# Fitting a nanobody to a RelE/ParE family toxin

How does a binder grip a largely helical surface where greasy side chains lie among acids and bases? It must cover the hydrophobic parts without stranding the charges. Here the target is a type II toxin-antitoxin system RelE/ParE family toxin from Marivirga, and the binder is a nanobody.

Target sequence: MEVVITEPAEKSLKNIYCRFEADIAIKFTNKILDRADTLQTFSNRGRLVDELQSLQQEHRYIIERNYKIIAKQKNAKVYVTDVFDMNNDPGKIKINHQS

Starting nanobody: QVKLEESGGGSVQAGGSLRLSCAASGHTDSNSIMGWFRQVPGKEREGVARILLRLGFTWYADSVRDRFTISQDNAKNTVYLQMNSLKLEDTAIYYCTLLSTVSSLRSSPIEVWGQGTQVTVSS

Co-folded model of the target and the binder:
């Protein structure tokens, strides 16, 4: 199943990439992308995201370090909708999915 | 094994332009960062620019922002550094680099360096 990185998730990844020195930036961004790519095979992996239950799209998350990789399935693809820093207020997850 | 080959270095007057190329052979992983470091002899290497190949994210050192542009041609496994408005302080050996993680079972980060290409800026 194809994994698609959405624009909001790309923005979060770019912030991580630009925040750190090259050695750390590559470790974090590559580990997040590798972790997200596991959803190609294990597309229903992860726990439901409680903050997004009202959308009824069955958003799930998996964890890499301090980040939730939030994804949903649609039309035989997996969409990564956010890469969320768990040190932030969880209420921002819902805000990040309002459009 | 991954090998990096830089080209395009040379001498140029201040205000001029050069374009560096770095071709990767044996590279197959789009989850890589390719980029450029430079070194003035007797000083530490410093990062110049880098690009995340999968998503095209770029980063630039403040000293080169708006003067240098990094780009990629994935069909040729090549990255380019367009250097405009060159200054005397840009004189250095420029090294192409590739950074990646390969496998979770045998992962240590792969870090590959090219041989270096001399860039000399004169007044």
């Amino acid at each position: 199943m194809e994994v698609v990185i959405t624009e909001p998730a790309e923005k979060s990844l770019k912030n991580i990439y630009c925040r750190f020195e090259a050695d750390i930036a590559i470790k974090f961004t590559n580990k997040i992308l590798d972790r997200a790519d596991t959803l190609q095979t294990f597309s229903n992996r992860g726990r439901l995201v409680d903050e997004l239950q009202s959308l009824q799209q069955e958003h799930r998350y998996i964890i890499e370090r301090n980040y939730k990789i939030i994804a949903k399935q649609k039309n035989a693809k997996v969409y990564v909708t956010d890469v969320f820093d768990m040190n932030n207020d969880p209420g921002k997850i819902k805000i990040n999915h309002q459009s | 094994q991954v090998k990096l080959e830089e080209s395009g270095g040379g001498s140029v007057q201040a205000g001029g332009s050069l374009r560096l190329s770095c071709a990767a052979s044996g590279h197959t992983d789009s989850n890589s960062i390719m980029g450029w470091f430079r070194q003035v002899p007797g000083k530490e290497r410093e990062g110049v620019a880098r690009i995340l190949l999968r998503l095209g994210f770029t980063w630039y050192a403040d000293s080169v922002r708006d003067r240098f542009t990094i780009s990629q041609d994935n069909a040729k496994n090549t990255v380019y550094l367009q250097m405009n408005s060159l200054k005397l302080e840009d004189t250095a050996i420029y090294y192409c680099t590739l950074l990646s993680t390969v496998s979770s079972l045998r992962s240590s980060p792969i870090e590959v360096w090219g041989q270096g290409t001399q860039v000399t800026v004169s007044s």

All structures and changes in binding are computed, and none has been measured. Numbering runs sequentially along each chain, without an antibody scheme. Each step makes substitutions in the incumbent, the best nanobody so far.

## The loops around the central patch

Is I33V + E111G a tighter or a looser binder than the starting design?

Result: Neither; predicted affinity is about equal. In CDR1, the shorter V33 keeps target I26 but loses target Y17, apparently at little cost. Position 111 in CDR3 has no stable contact either way.

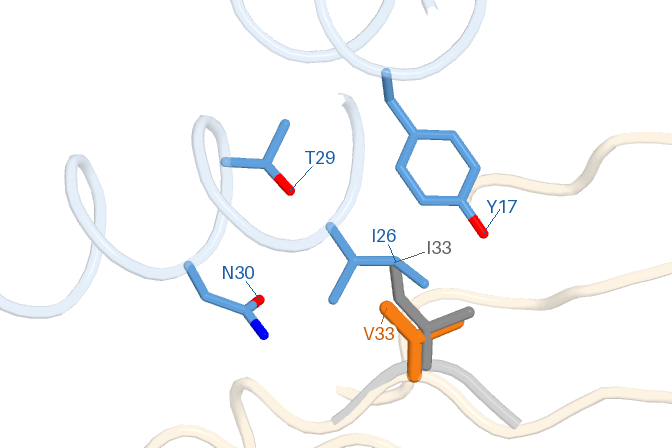
I33V near target Y17 and I26, with the old side chain gray, the new one orange and target residues blue. Each close-up shows one of several predicted models, with close polar atoms joined by dashes; the text counts only contacts that most of the models share.

Is T58P + L105N + E111R worse at binding than the incumbent?

Result: No, it is predicted to be better, and it becomes the incumbent. R111 forms a salt bridge with target D23, which glutamate would repel, while P58 in CDR2 and N105 in CDR3 only graze the target. The charge pair is a plausible cause, though it is not isolated.

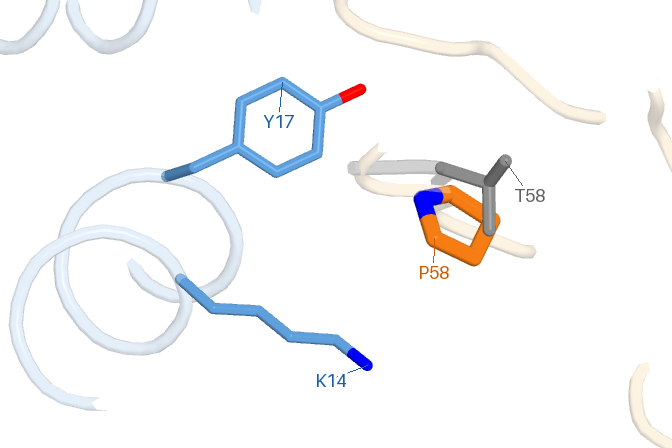
T58P beside target K14 and Y17.

Would swapping the incumbent for S32L + R54Y + L99R improve our hit?

Result: No, a large predicted setback. No reliable pose emerges. Binder S32 only brushed target I26, but R54 paired with target D34 and D37, and L99 lay against target A22, D23 and I26. A charge may fit that partly greasy patch poorly.

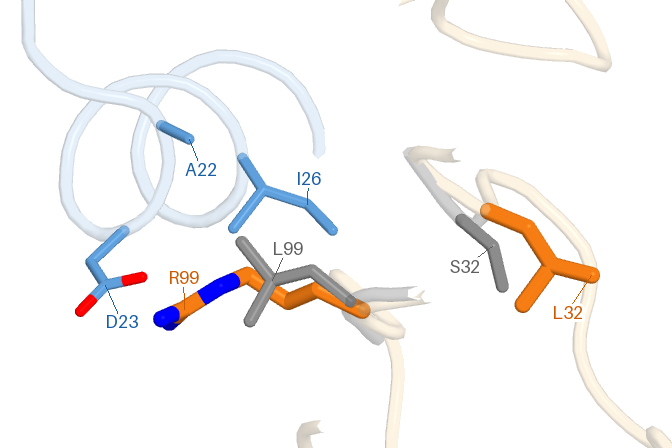
L99R and S32L, laid onto the earlier design's pose, near target A22, D23 and I26.

## The charged rim and its neighbours

True or false: R54F + N105D weakens binding.

Result: True, it is predicted to be weaker. In CDR2, phenylalanine gives up arginine's salt bridges and its packing on target L33, the likely cost. Position 105 still just skims target K31.

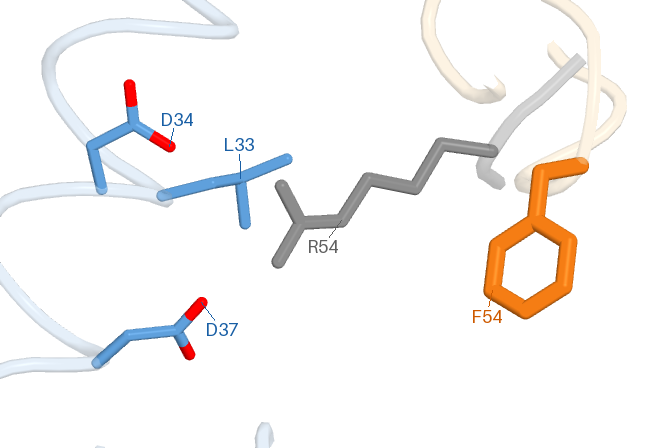
R54F near target L33, D34 and D37.

How does N31E + P58I stack up against the incumbent?

Result: Behind it in predicted binding. The variant's placement is uncertain. Binder N31 made a backbone hydrogen bond to target N30, and glutamate there might be repelled by nearby target D34, but P58I could also be responsible.

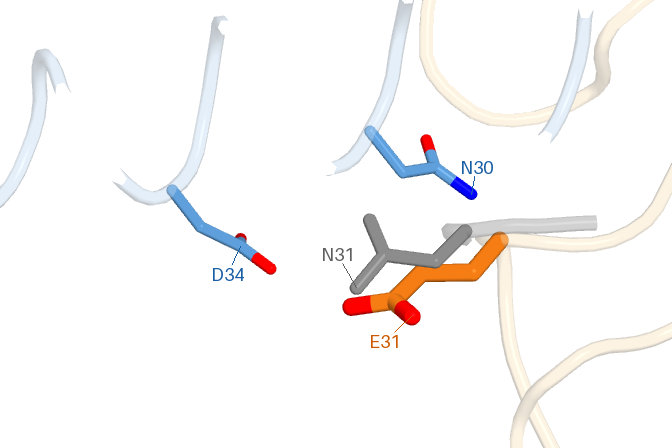
N31E near target N30 and D34.

Does L99G + S104L bind more tightly or more loosely?

Result: Far more loosely, the prediction says. No dependable pose is found. Glycine removes the CDR3 side chain covering target A22, D23 and I26, whereas binder S104 had no lasting contact, so suspicion falls on position 99.

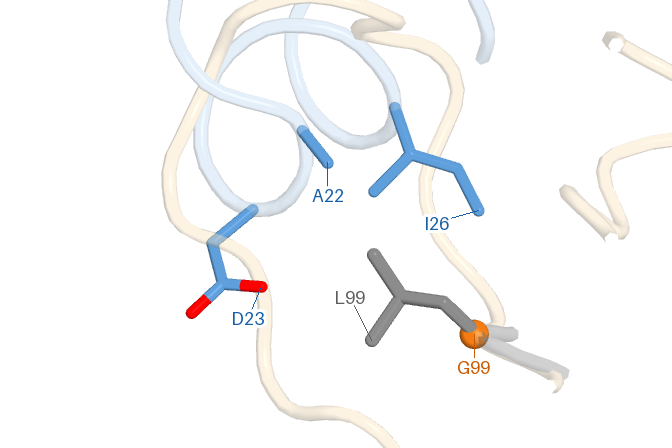
L99G, laid onto the earlier design's pose, near target A22, D23 and I26.

Is R54S + P109G + R111K worse at binding?

Result: Yes, it is predicted to be worse. S54 hardly reaches target L33 and forms no salt bridges. G109 loses proline's packing on target D23, I26 and K27, and K111, though still positive, does not hold D23. Any of these losses could matter.

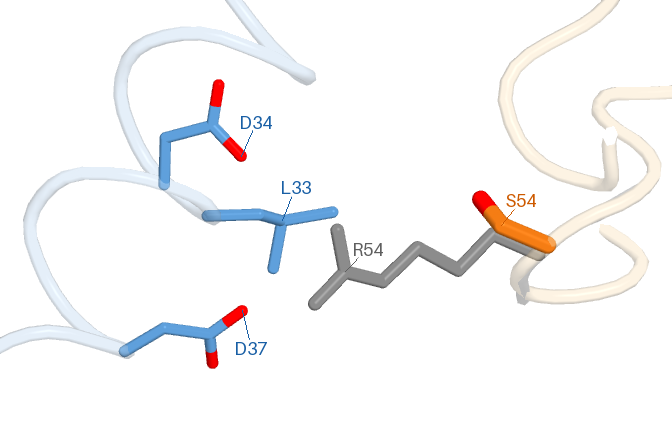
R54S near target L33, D34 and D37.

Would S107D improve our hit?

Result: Yes, a predicted improvement, and it is carried forward. Serine only grazed target K27, while aspartate forms a salt bridge with target K31. Its CDR3 neighbour R106 now packs on target N30 and K31 and pairs with D34, so one substitution seems to organize two charge pairs.

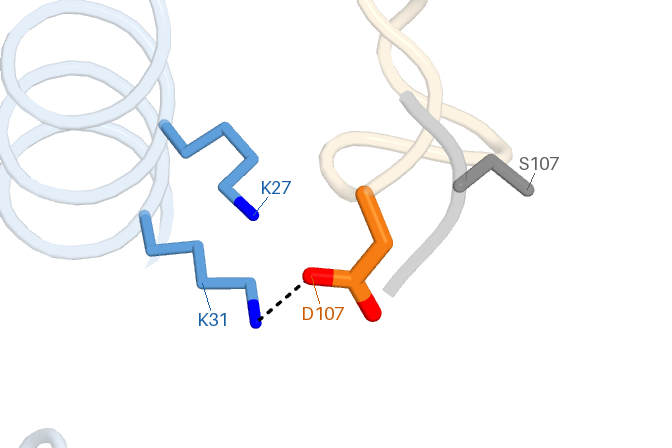
S107D near target K27 and K31.

## CDR2 and the tyrosine face

True or false: R50I weakens binding.

Result: True, predicted binding falls sharply. The variant has no trustworthy pose. Binder R50 packed on target Y17 and A22 and hydrogen-bonded to Y17 and the backbones of Y17 and F20. Isoleucine has neither that reach nor side-chain donors.

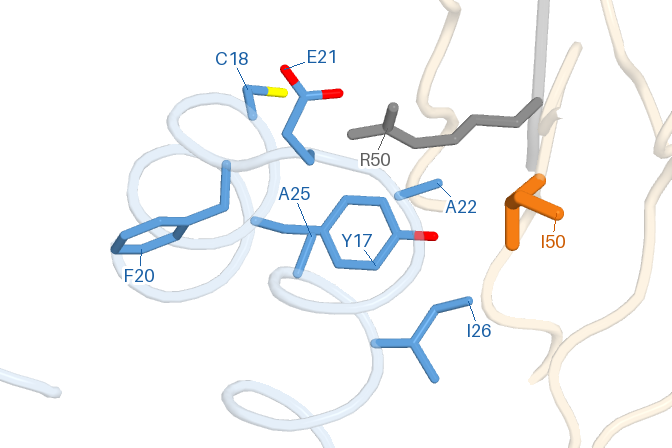
R50I near target Y17, F20 and A22.

How does R54I + W59T + P109K compare with the incumbent?

Result: Far behind it, as modelled. The pose is unresolved. The substitutions remove R54's bridge to target D37, shrink the ring covering target Y17 and C18, and put a positive charge by target K27. Their effects cannot be separated.

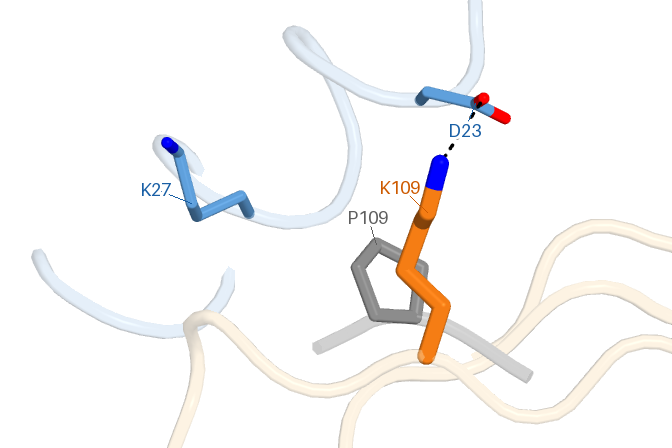
P109K near target D23 and K27.

Is L55F + L99I a tighter or a looser binder?

Result: Tighter by prediction, so both substitutions stay. Leucine 55 reached only target L33, whereas the broader phenylalanine also covers E10 and L13. I99 touches its patch more lightly, and R54 loses its bridge to target D37. The added aromatic packing probably outweighs these losses.

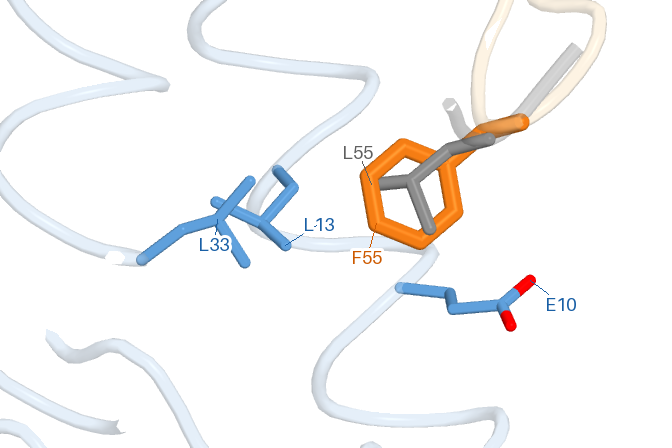
L55F against target E10, L13 and L33.

Is L52E worse at binding?

Result: No, the two are predicted to be comparable, and leucine stays. Glutamate still packs on target Y17 and adds a backbone hydrogen bond to it, while binder N31 and D107 each lose a contact.

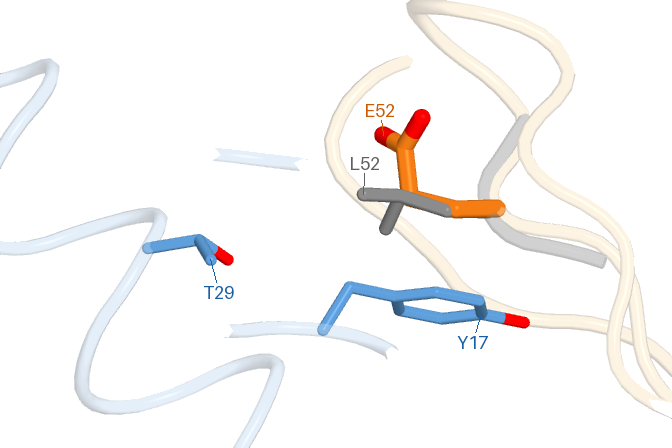
L52E near target Y17 and T29.

Would R50Y + I99L improve our hit?

Result: No, a predicted setback. L99 regains its fuller packing. Tyrosine 50 still lies on target Y17 and A22 but loses arginine's side-chain hydrogen bonds, suggesting that bulk replaces only part of its job.

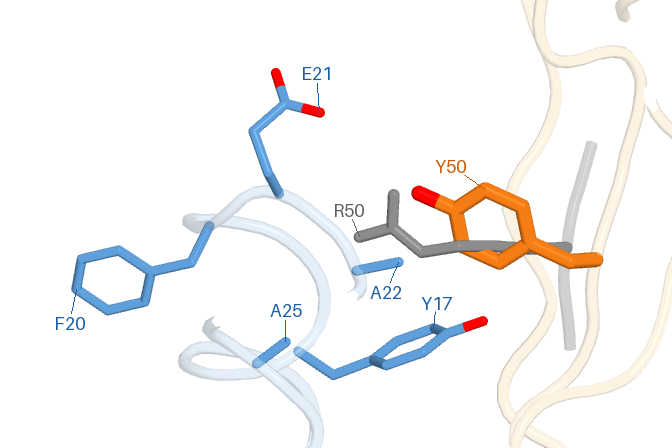
R50Y near target Y17, F20 and A22.

True or false: R50G + F57G + S100F weakens binding.

Result: True, by a wide predicted margin. No credible pose remains. The glycines strip away R50's network and the ring spanning target E10, L13, K14 and Y17, while S100F adds bulk near target I26.

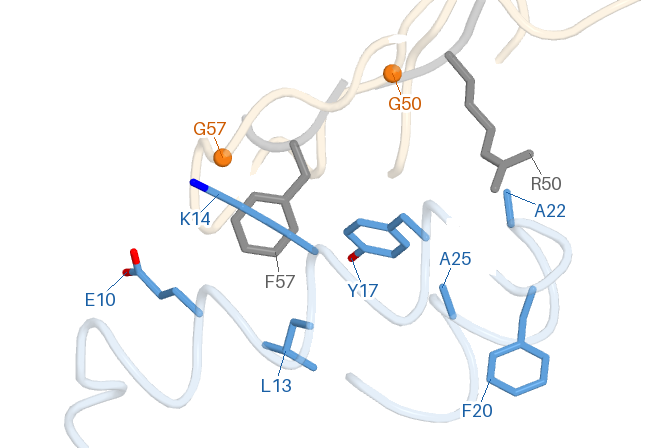
R50G and F57G near target L13, K14, Y17 and F20.

## Packing along the helices

How does F57V + R106A + P109A stack up?

Result: Far behind in computed binding. V57 keeps target K14 and Y17 but loses E10 and L13. A106 gives up the bridge to target D34, and A109 loses target I26. The three smaller side chains may share the blame.

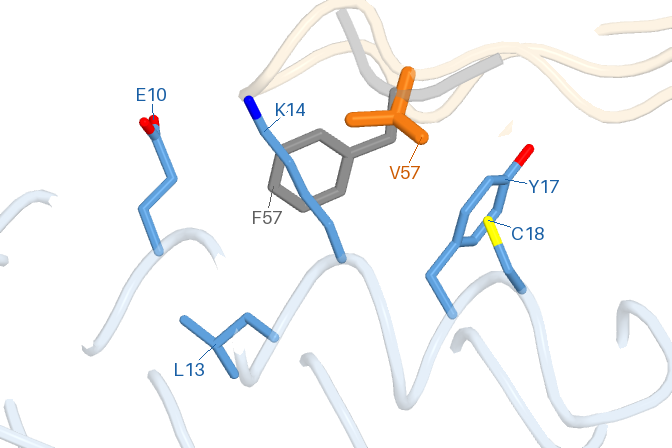
F57V near target E10, L13, K14 and Y17.

Does P109V bind more tightly or more loosely?

Result: More tightly, as predicted, and it takes over as incumbent. Proline packed on target D23 and I26; valine packs on D23 and K27. Binder T101 also gains K27, and W59 regains target C18. The loop may settle better without proline's constraint.

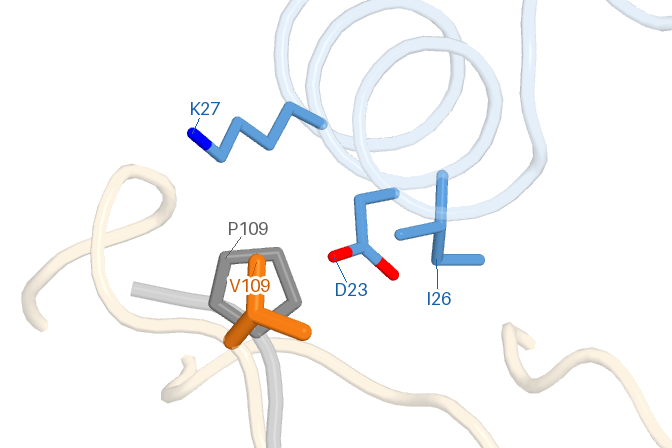
P109V near target D23, I26 and K27.

Is R50N + F57I + S100T worse at binding?

Result: Yes, predicted to be much worse. N50 retains only hydrogen bonding to target Y17, and I57 misses target E10 and L13. T100 remains peripheral, so the shorter reach in CDR2 is the likely cause.

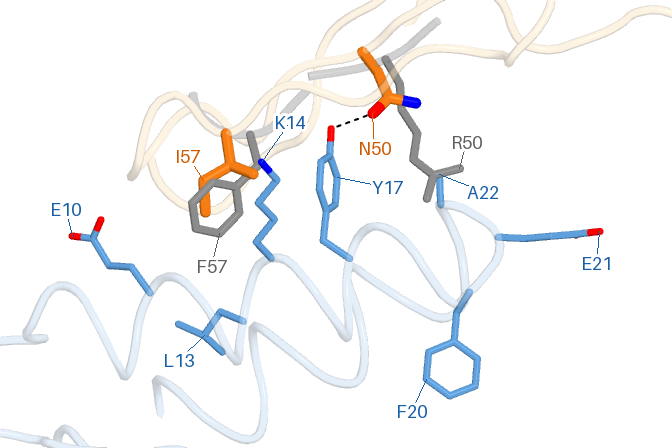
F57I and R50N near target E10, L13, Y17 and F20.

## CDR1 and the base of CDR2

Would T28I improve our hit?

Result: No, a lateral change in predicted binding, and it is not kept. Neither side chain at this CDR1 position makes stable contact with the target.

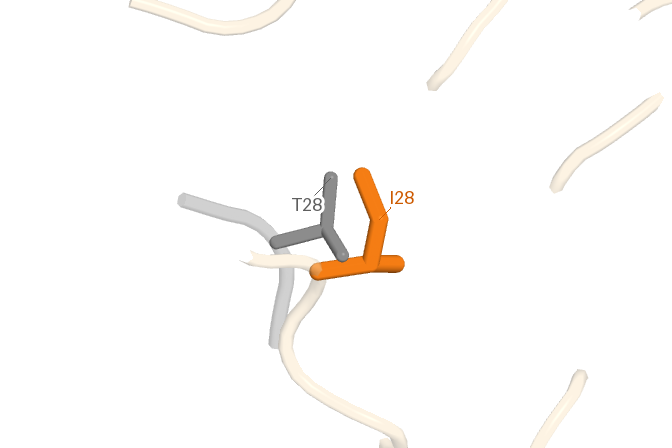
T28I, with no target residue close enough to draw.

True or false: R50V weakens binding.

Result: True, predicted binding drops greatly. Valine keeps a backbone hydrogen bond to target Y17 but loses arginine's packing and other bonds, and binder W59 slips off target C18. Backbone contact alone appears insufficient.

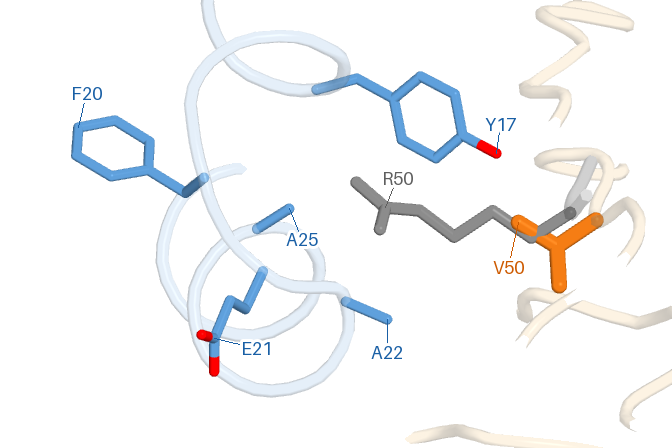
R50V near target Y17, F20 and A22.

## What this target wants

The best design carries L55F + T58P + L99I + L105N + S107D + P109V + E111R and is predicted to bind far better than the start, with a confidently modelled interface.

Final nanobody: QVKLEESGGGSVQAGGSLRLSCAASGHTDSNSIMGWFRQVPGKEREGVARILLRFGFPWYADSVRDRFTISQDNAKNTVYLQMNSLKLEDTAIYYCTLISTVSSNRDSVIRVWGQGTQVTVSS

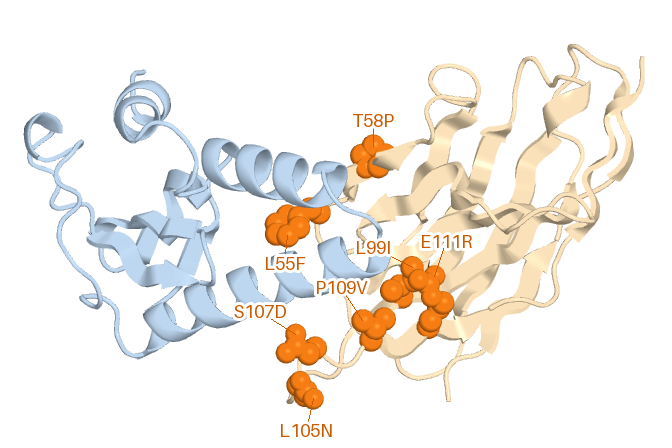
The final complex, target pale blue and binder pale orange, with side chains that differ from the start as orange spheres.

The predictions favor building around target Y17. Binder R50 supplies reach and hydrogen bonds there, and isoleucine or valine alone in its place is very costly. Aromatic rings at binder positions 55, 57 and 59 cover target E10, L13, K14, Y17, C18 and L33, although their individual contributions are not isolated.

In CDR3, the predictions favor complementary charges: binder R106 for target D34, D107 for K31 and R111 for D23. Valine suits position 109, and leucine or isoleucine suits 99. Binder positions 28 and 52 tolerate the substitutions tried.

Avoid replacing R50, shrinking F57, or putting glycine or arginine at 99. Keeping R54 is also prudent, since every variant lacking it is predicted to bind worse. Apart from R50, these cautions rest on combined substitutions.